Biochemist: The target is a bacterial DUF2188 domain-containing protein.

Target sequence: MPWNKNDYPDAMKNLNKEVKEKAIEIANSLVEDGYEEGRAIPIAIDEAEKIGNTKNDEIYQLINQNDQWAIKKEGAERASKTFETKEEALKYGDELLAKKQIQLKVYKKDGALERTKKYSEK

Starting antibody Fv: VH: QVQLQQSGSELVRPGASVKLSCKASGYTINKGSSHWVKQRPGQGLEWIGTIYRSLGMTYYDEKFKNKATLTVDTSSSTAFMQLSSLTSEDSAVYFCTREDRYGDTNEQYYYWGQGTLVTVSA VL: QAVVTQESALTTSPGETVTLTCRSSTGAVTTSNYANWVQEKPDHFFTGLIGDTNNRLPGVPARFSGSLIGHKAALTITGAQTEDESVYFCALEDLALMVFGGGTKLTVL

Structure prediction before any mutation:
Amino acid sequence: MPWNKNDYPDAMKNLNKEVKEKAIEIANSLVEDGYEEGRAIPIAIDEAEKIGNTKNDEIYQLINQNDQWAIKKEGAERASKTFETKEEALKYGDELLAKKQIQLKVYKKDGALERTKKYSEK
Amino acid sequence: QVQLQQSGSELVRPGASVKLSCKASGYTINKGSSHWVKQRPGQGLEWIGTIYRSLGMTYYDEKFKNKATLTVDTSSSTAFMQLSSLTSEDSAVYFCTREDRYGDTNEQYYYWGQGTLVTVSA
Amino acid sequence: QAVVTQESALTTSPGETVTLTCRSSTGAVTTSNYANWVQEKPDHFFTGLIGDTNNRLPGVPARFSGSLIGHKAALTITGAQTEDESVYFCALEDLALMVFGGGTKLTVL
Repeated sequence: MPWNKNDYPDAMKNLNKEVKEKAIEIANSLVEDGYEEGRAIPIAIDEAEKIGNTKNDEIYQLINQNDQWAIKKEGAERASKTFETKEEALKYGDELLAKKQIQLKVYKKDGALERTKKYSEK
Repeated sequence: QVQLQQSGSELVRPGASVKLSCKASGYTINKGSSHWVKQRPGQGLEWIGTIYRSLGMTYYDEKFKNKATLTVDTSSSTAFMQLSSLTSEDSAVYFCTREDRYGDTNEQYYYWGQGTLVTVSA
Repeated sequence: QAVVTQESALTTSPGETVTLTCRSSTGAVTTSNYANWVQEKPDHFFTGLIGDTNNRLPGVPARFSGSLIGHKAALTITGAQTEDESVYFCALEDLALMVFGGGTKLTVL
């Protein structure tokens, strides 16, 4: 196995952890199958990114806390960012949807779920 | 010397599925890739997809990604292709190919099977 | 989608040098397209000739060579023989996705 989490191709340096680990696995397998590194590495990165982009969208919540509006990753204890108005929070949430494959659960001030926005809905 | 023996001719009805096999005999390694190719009379060759044998990772031409499913059984040195929802457009000769690579010696071997005729008839 | 284009037919004579070409609709063919050449003889008898642009596969006669010429992949037969009368296909790859050309029928008279 030529690569591992501590010693990997420079082309993989900016991949997030899960994508990088998958790319390493695929690249090692392709080299074991006799493909040169110059072929194996680009294929592995492409495949790992496709897998990462289609799985397990992160879920964010837009909630009211302490008379402020917050965007918070589901399961996190701290808000990612807070806002004075829901309109400001929605604008930030829409920017996340445009840049990442996430789901955004939008809540009313009373805590009831209003709707869930997905990447394709913006 | 590796030889590829493909399964026998198939006569099937529209809407059915068929699973073609491709067995490698002789001294074989379980590394490398297998490809599947379609040939209709007067139409030349169409690449269907590739399976990398060590990890079972697959790539398909867009035309075939909802038509073909590639698998391997490395213990028997056999590659498989399942074709689903058959129509008359699927009537063709189907070839398997096997690519064996020796990374440390840069040796490359590329074998073709004899083809399997699939006829889809009402 | 890439379209891979080959000459539909070429004619040569025994002892002559002939070159078959393989062009991509998406741009110049490079070593990153891993051009692959295969020969088809009657009754669906296929034999691999060249892998990875210029790698002559084991058992293939030395008269066959692969190269890049003028932004195309090329198969050159130096000193063609009558038994080289066949259909020749190229395949080009981009990130594991492969496309075959339409094939060149070579006649040796």

Structural biologist: Every structure here, and every gain, loss or unchanged result, is a computational estimate rather than a measurement.

Biochemist: Numbering sequentially along each chain, the first step is heavy Glu99Asp in CDR-H3, where the glutamate hydrogen-bonds to target Tyr35. How would you characterise the effect on binding?

Structural biologist: Unfavourable: predicted binding suffers, and the antibody has no reliable placement on the target. Aspartate keeps the charge but is one methylene shorter, so it probably struggles to reach the tyrosine. The starting design remains our reference, the best so far.

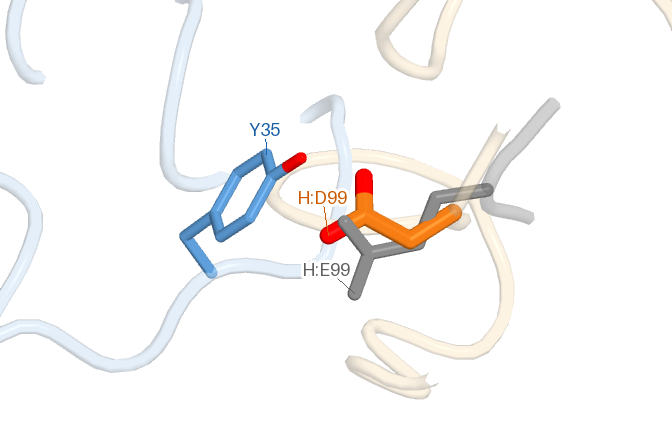
Heavy Glu99Asp is overlaid on the reference pose near target Tyr35, with the old side chain gray, the new one orange and target residues blue. In every panel, a dashed line is a polar contact in that particular model; the text goes by what most predictions agree on, which may be fewer bonds.

Biochemist: Heavy Leu55 in CDR-H2 rests against target Ile26 and Ser29, while heavy Gly103 in CDR-H3 grazes target Gly34. Should Leu55Asp with Gly103Met go into affinity maturation?

Structural biologist: No, the pair is predicted to undermine binding severely, and no dependable pose emerges. Putting a carboxylate against isoleucine could be costly, as could crowding the loop with methionine, but I cannot separate the two.

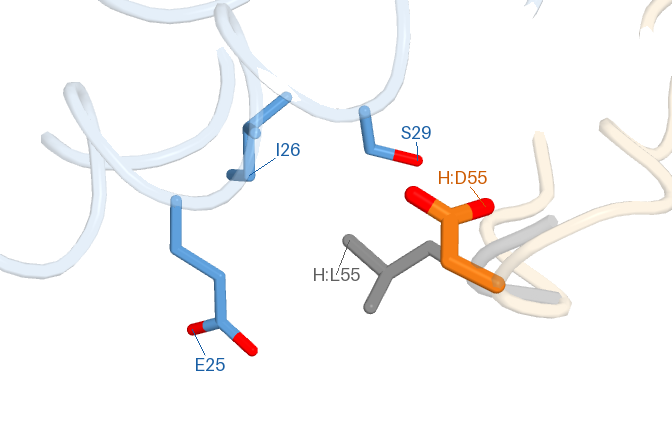
Heavy Leu55Asp is overlaid on the reference pose beside target Glu25, Ile26 and Ser29.

Biochemist: Heavy Tyr59 in CDR-H2 lies against target Ile43 and Glu47, and hydrogen-bonds to that glutamate. Does Tyr59Asp do anything to binding?

Structural biologist: Yes, it greatly weakens predicted binding, leaving the complex unresolved. Aspartate lacks the ring that covers the isoleucine, and it brings negative charge toward an acidic stretch of helix. Both probably count against it.

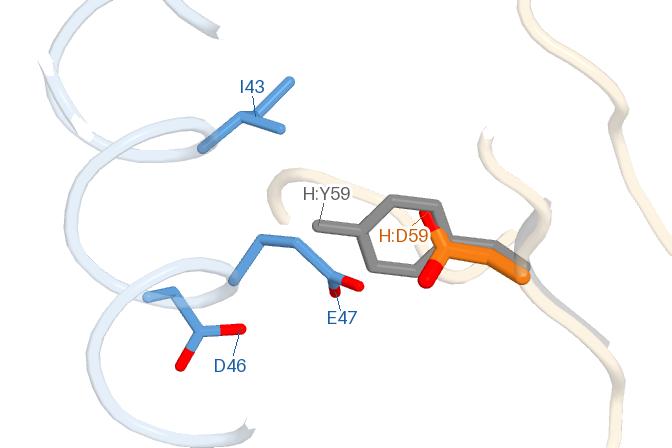
Heavy Tyr59Asp is overlaid on the reference pose near target Ile43, Asp46 and Glu47.

Biochemist: Heavy Ser54, also in CDR-H2, hydrogen-bonds to target Asp33. Would ordering Ser54Thr give me a better binder?

Structural biologist: No, the prediction is an equivalent binder. Threonine keeps a hydroxyl and makes the same bond, and its extra methyl appears to add little. The reference keeps serine.

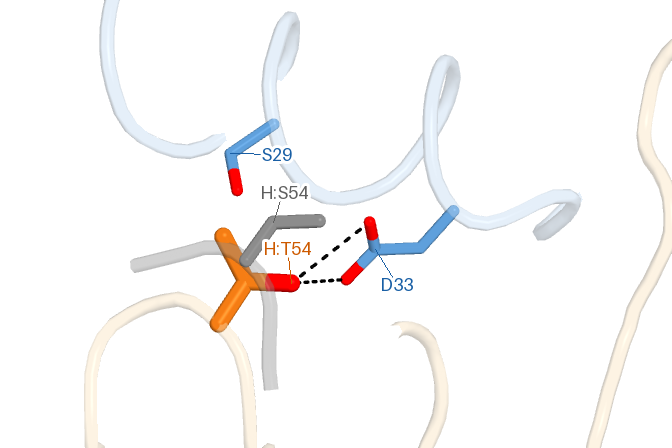
Heavy Ser54Thr is shown with target Ser29 and Asp33.

Biochemist: What is the effect of heavy Gly103Pro on its own, at the glycine that just brushes target Gly34?

Structural biologist: Very favourable: predicted binding improves greatly, and this becomes the reference. Proline settles against target Asp33 and Gly34. New hydrogen bonds also reach the target backbone, from heavy Lys31 to Glu32 and from heavy Arg101 to Gly34. Proline restricts backbone motion, so it may hold CDR-H3 in a suitable shape while its ring supplies surface that glycine lacks.

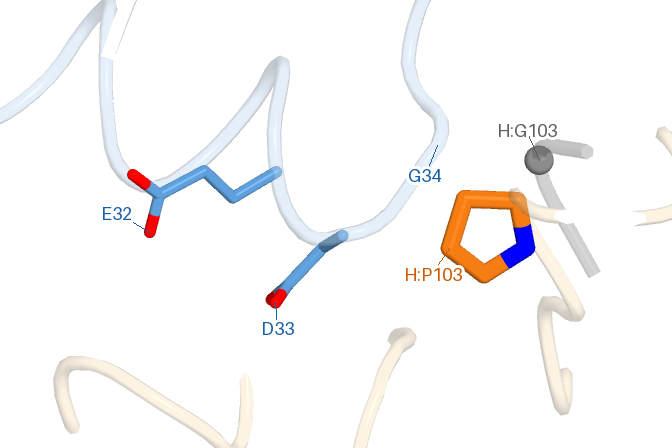
Heavy Gly103Pro is shown by target Glu32, Asp33 and Gly34, with the old binder overlaid on the new pose.

Biochemist: Heavy Gly32 in CDR-H1 makes only glancing contact with target Asp33 and Tyr35, and heavy Ser54 has its bond to Asp33. Should Gly32Tyr with Ser54Val go into the maturation round?

Structural biologist: No, they seem to undermine binding in the model. The antibody sits differently, with the tyrosine finding no lasting contact and the valine leaning on target Ile26 and Leu30. Valine cannot make the hydrogen bond that serine and threonine share, and tyrosine may be too bulky here. Either could move the pose.

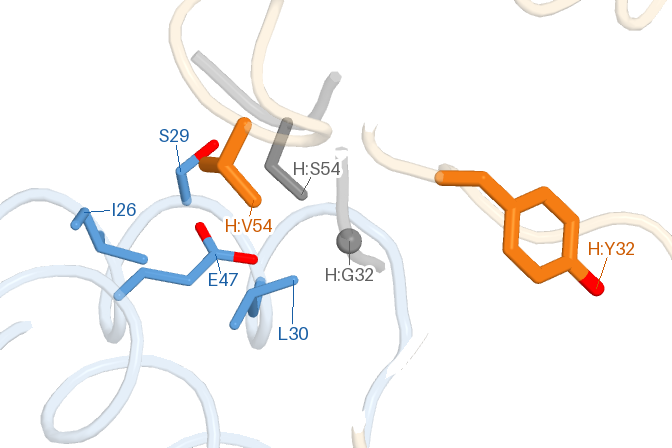
Heavy Ser54Val and Gly32Tyr are shown with target Ile26, Ser29, Leu30 and Glu47, with the old binder overlaid on the new pose.

Biochemist: The ring of heavy Tyr52 in CDR-H2 nestles against target Leu30 and Tyr35. Does Tyr52Arg make any difference?

Structural biologist: Yes, computed binding is much weaker, with no trustworthy pose. The target carries many acidic residues, but this particular patch is largely hydrophobic. A flexible, charged side chain is probably a poor substitute for an aromatic ring there.

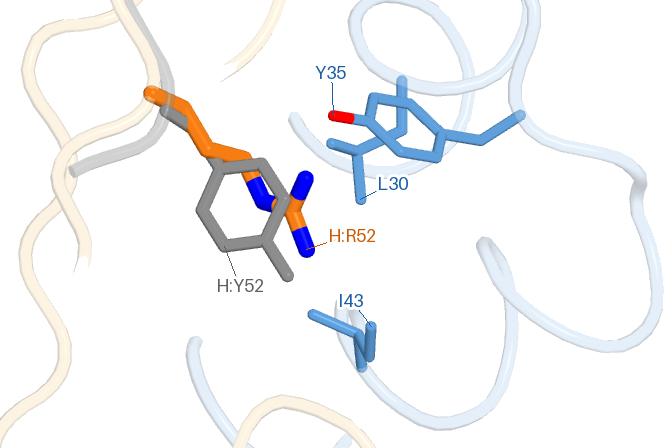
Heavy Tyr52Arg is overlaid on the reference pose near target Leu30, Tyr35 and Ile43.

Biochemist: Light Tyr34 in CDR-L1 hydrogen-bonds to target Glu36 and lies against both it and target Arg39. Would light Tyr34Glu give me a better binder?

Structural biologist: No, a much worse one by prediction, and its placement is uncertain. Glutamate might seem a good partner for the arginine, but light Asp52 and Glu93 already form salt bridges with it. The change likely trades a ring and a hydrogen-bond donor for repulsion from target Glu36.

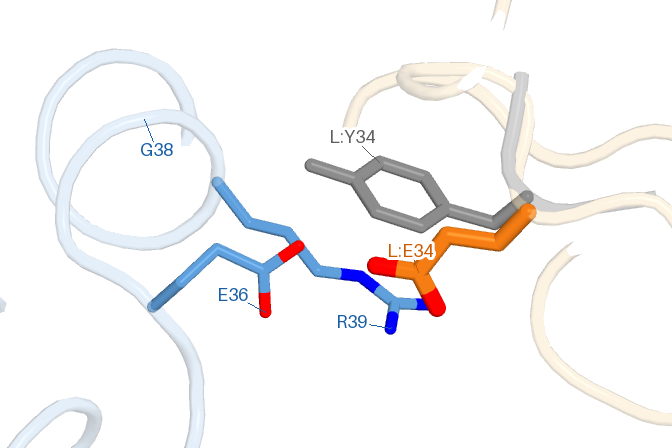
Light Tyr34Glu is overlaid on the reference pose by target Glu36, Gly38 and Arg39.

Biochemist: Heavy Arg101 in CDR-H3 bonds to the backbone of target Gly34 and rests on target Tyr35, close to the like charge of target Arg39. Heavy Leu55 contacts target Ile26 and Ser29. How would you characterise Leu55Asn with Arg101Lys?

Structural biologist: Very unfavourable: predicted binding suffers badly, and no clear pose forms. Lysine keeps the charge but lacks arginine's flat guanidinium group, while asparagine makes a hydrophobic contact polar. Both polar replacements for Leu55 come with a second change, so its share of the loss stays uncertain.

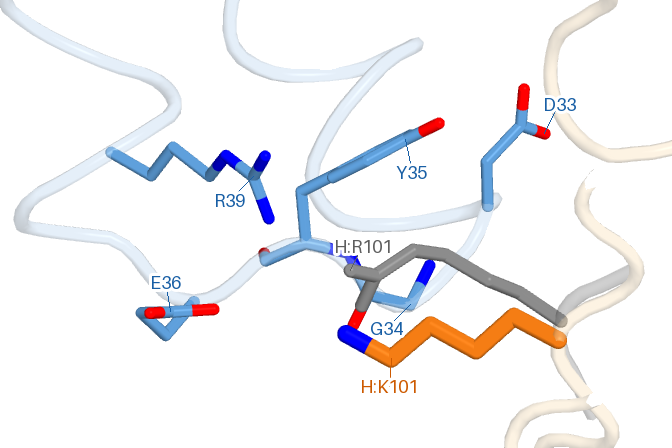
Heavy Arg101Lys is overlaid on the reference pose near target Gly34, Tyr35 and Arg39.

Biochemist: Neither heavy Gln108 in CDR-H3 nor light Leu57 in CDR-L2 has a persistent contact with the target. Should heavy Gln108Val with light Leu57Phe go into the round?

Structural biologist: Yes, together they seem to boost binding in the model, and both join Pro103 in the new reference. Neither new residue touches the target consistently, so the contacts do not explain the gain. Better packing within the antibody is conceivable, but I cannot credit either change individually.

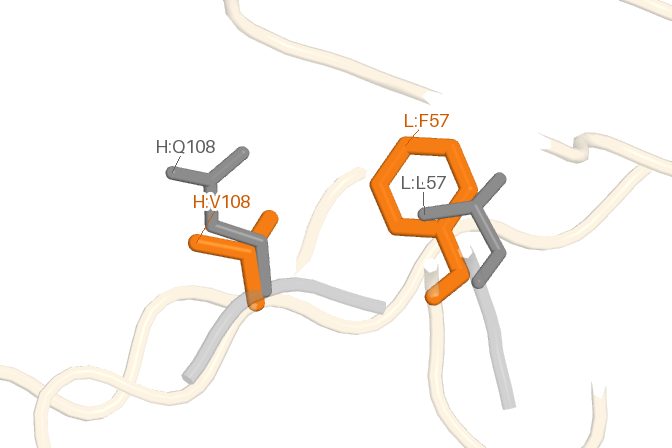
Heavy Gln108Val and light Leu57Phe are shown, with no target residue close enough to draw.

Biochemist: Does heavy Gly32Asp alone do anything, at the glycine that skims target Asp33 and Tyr35?

Structural biologist: Yes, it sharply weakens predicted binding, and the antibody finds no convincing position. Charge repulsion from target Asp33 may contribute. Considering the tyrosine variant too, I suspect this spot has little room for a side chain, or needs a backbone shape that glycine adopts easily.

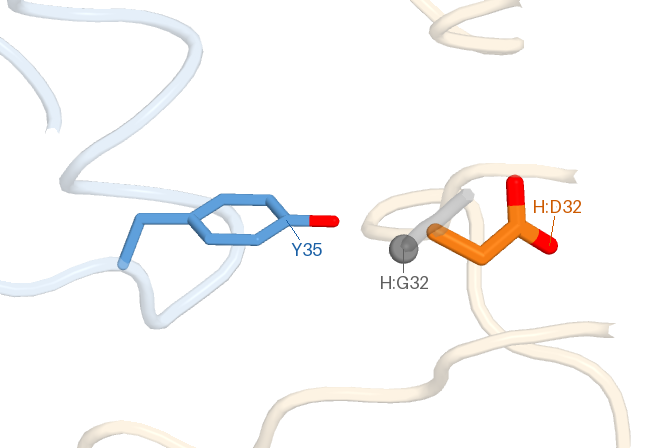
Heavy Gly32Asp is overlaid on the reference pose beside target Tyr35.

Biochemist: Heavy Arg101 lies along target Gly34 and Tyr35 and bonds to the Gly34 backbone, with the positive target Arg39 nearby. Would ordering Arg101Thr give me a better binder?

Structural biologist: No, a far worse one is predicted, without a reliable pose. Threonine removes the like charge, but is probably too short to keep those contacts. The arginine's reach and hydrogen bonding seem to outweigh any repulsion, which also fits the lysine-containing variant.

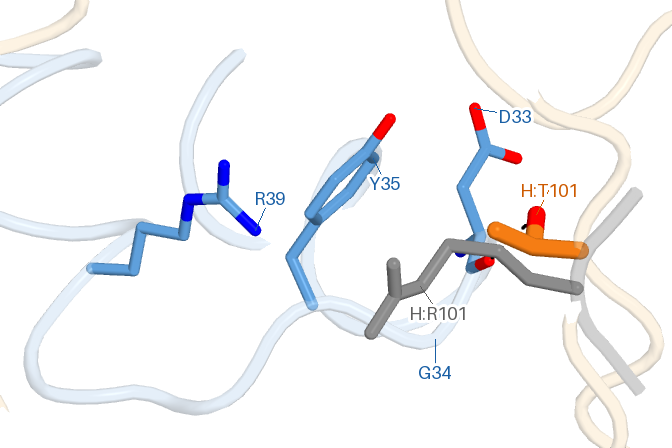
Heavy Arg101Thr is shown with target Asp33, Gly34, Tyr35 and Arg39.

Biochemist: What is the effect of heavy Tyr52Lys, replacing the ring against target Leu30 and Tyr35?

Structural biologist: Strongly unfavourable: modelled binding drops a long way. Lysine still touches Leu30 and even hydrogen-bonds to Tyr35, but its neighbours shift. Heavy Ser33 loses its backbone bond to target Tyr35, heavy Leu55 slides from target Ile26 to Leu30, and heavy Met57 leaves Leu30. With arginine also faring poorly, I infer that the ring helps organise the surrounding contacts.

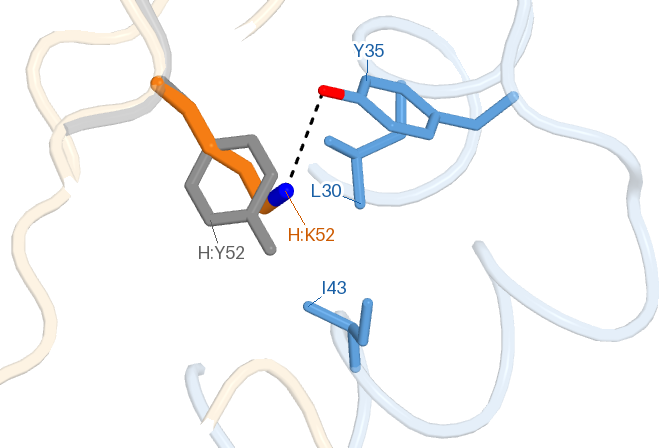
Heavy Tyr52Lys is shown with target Leu30, Tyr35 and Ile43, with the old binder overlaid on the new pose.

Biochemist: Heavy Pro103 sits against target Asp33 and Gly34, and heavy Gly32 lightly touches target Asp33 and Tyr35. Should Gly32Phe with Pro103Val go into the round?

Structural biologist: No, they are predicted to undermine binding substantially. Phenylalanine makes no stable contact, and valine only grazes target Val31, Glu32 and Gly34. The bonds from the heavy Ser33 backbone to target Tyr35 and from heavy Arg101 to the target Gly34 backbone disappear. Bulk at heavy position 32 and a looser CDR-H3 are both plausible causes.

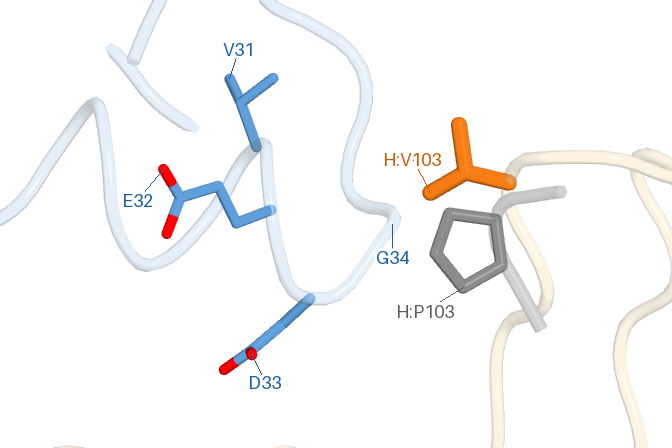
Heavy Pro103Val is shown by target Val31, Glu32, Asp33 and Gly34.

Biochemist: Heavy Ser33 in CDR-H1 hydrogen-bonds to target Tyr35 through its side chain and backbone, and heavy Pro103 covers target Asp33 and Gly34. Does Ser33Leu with Pro103Ala do anything?

Structural biologist: Yes, the pair weakens predicted binding. Leucine keeps only a faint contact with Tyr35, and alanine merely brushes target Glu32, Asp33 and Gly34. Heavy Leu55 shifts from target Ile26 to Leu30, and heavy Tyr59 comes off target Ile43. Losing either the serine's bonds or the proline's snug fit could account for it.

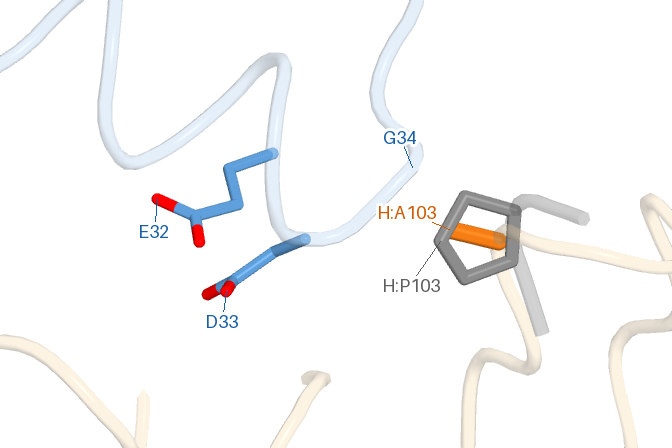
Heavy Pro103Ala is shown by target Glu32, Asp33 and Gly34.

Biochemist: Heavy Asp104 in CDR-H3 has no regular contact with the target. Would Asp104Glu give me a better binder?

Structural biologist: No, an equivalent one is expected. Glutamate does not engage the target either, so the same charge on a longer side chain probably alters little. The reference keeps aspartate.

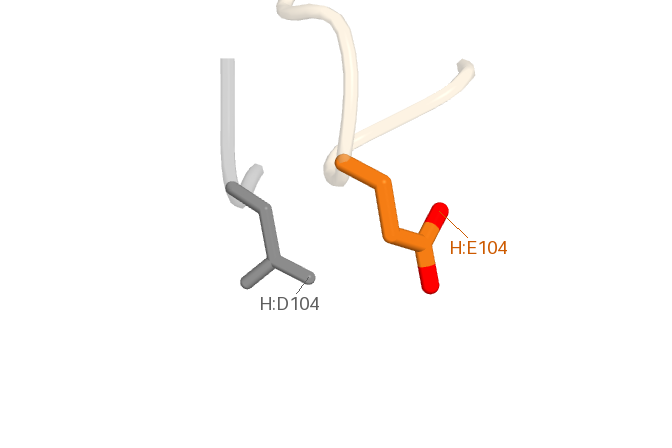
Heavy Asp104Glu is shown, with no target residue close enough to draw.

Biochemist: Heavy Met57 in CDR-H2 lies against target Ile26, Leu30 and Glu47. How would you characterise Met57Ile?

Structural biologist: Favourable: predicted binding improves, making this the reference. Isoleucine keeps the Glu47 contact and exchanges Ile26 and Leu30 for target Ile43. Heavy Tyr52 now also reaches Ile43, and heavy Tyr59 meets target Asp46. Heavy Ser33 gives up its side-chain bond to target Tyr35 but keeps the backbone one. The shorter, branched side chain probably lets CDR-H2 close more tightly around Ile43.

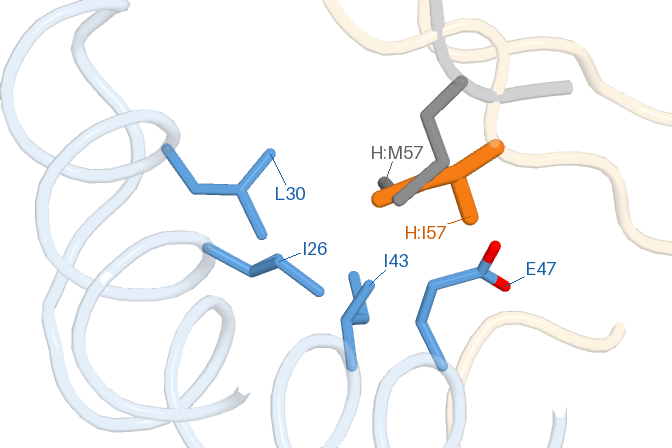
Heavy Met57Ile is shown with target Ile26, Leu30, Ile43 and Glu47.

Biochemist: Which design is best overall?

Structural biologist: The one carrying heavy Met57Ile, Gly103Pro and Gln108Val with light Leu57Phe. It is predicted to bind far better than the start, and its interface is modelled with confidence.

Final sequence: VH: QVQLQQSGSELVRPGASVKLSCKASGYTINKGSSHWVKQRPGQGLEWIGTIYRSLGITYYDEKFKNKATLTVDTSSSTAFMQLSSLTSEDSAVYFCTREDRYPDTNEVYYYWGQGTLVTVSA VL: QAVVTQESALTTSPGETVTLTCRSSTGAVTTSNYANWVQEKPDHFFTGLIGDTNNRFPGVPARFSGSLIGHKAALTITGAQTEDESVYFCALEDLALMVFGGGTKLTVL

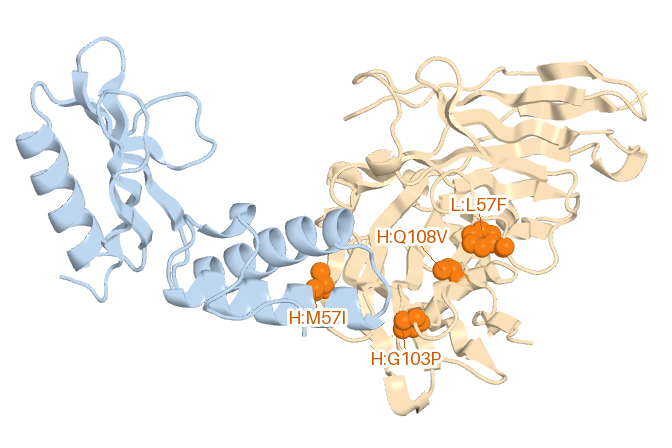
The final complex is shown with the target pale blue, the binder pale orange and side chains that differ from the start as orange spheres.

Biochemist: So what does this target want from a binder?

Structural biologist: The predictions favour a close fit around target Asp33, Gly34 and Tyr35. That means proline at heavy 103, arginine at heavy 101, the full reach of heavy Glu99, a small hydroxyl side chain at heavy 54, and glycine at heavy 32 beside the backbone bond from heavy Ser33.

On the target's helices, they favour nonpolar and aromatic side chains. Heavy Leu55 covers target Ile26, Ser29 and Leu30, while heavy Tyr52, Ile57 and Tyr59 gather around target Ile43, with Tyr59 also bonding to target Asp46. Light Leu95 and Ala96 rest on target Pro42 and Ile43. Light Tyr34 bonds to target Glu36, and light Asp52 and Glu93 pair with target Arg39, though those acids are never varied here.

The predictions argue against swapping the interface tyrosines for charged residues, shortening heavy Glu99 or Arg101, or adding bulk or charge at heavy 32. Less certainly, since the evidence comes from paired changes, they discourage polar residues at heavy 55 and giving up the proline at heavy 103.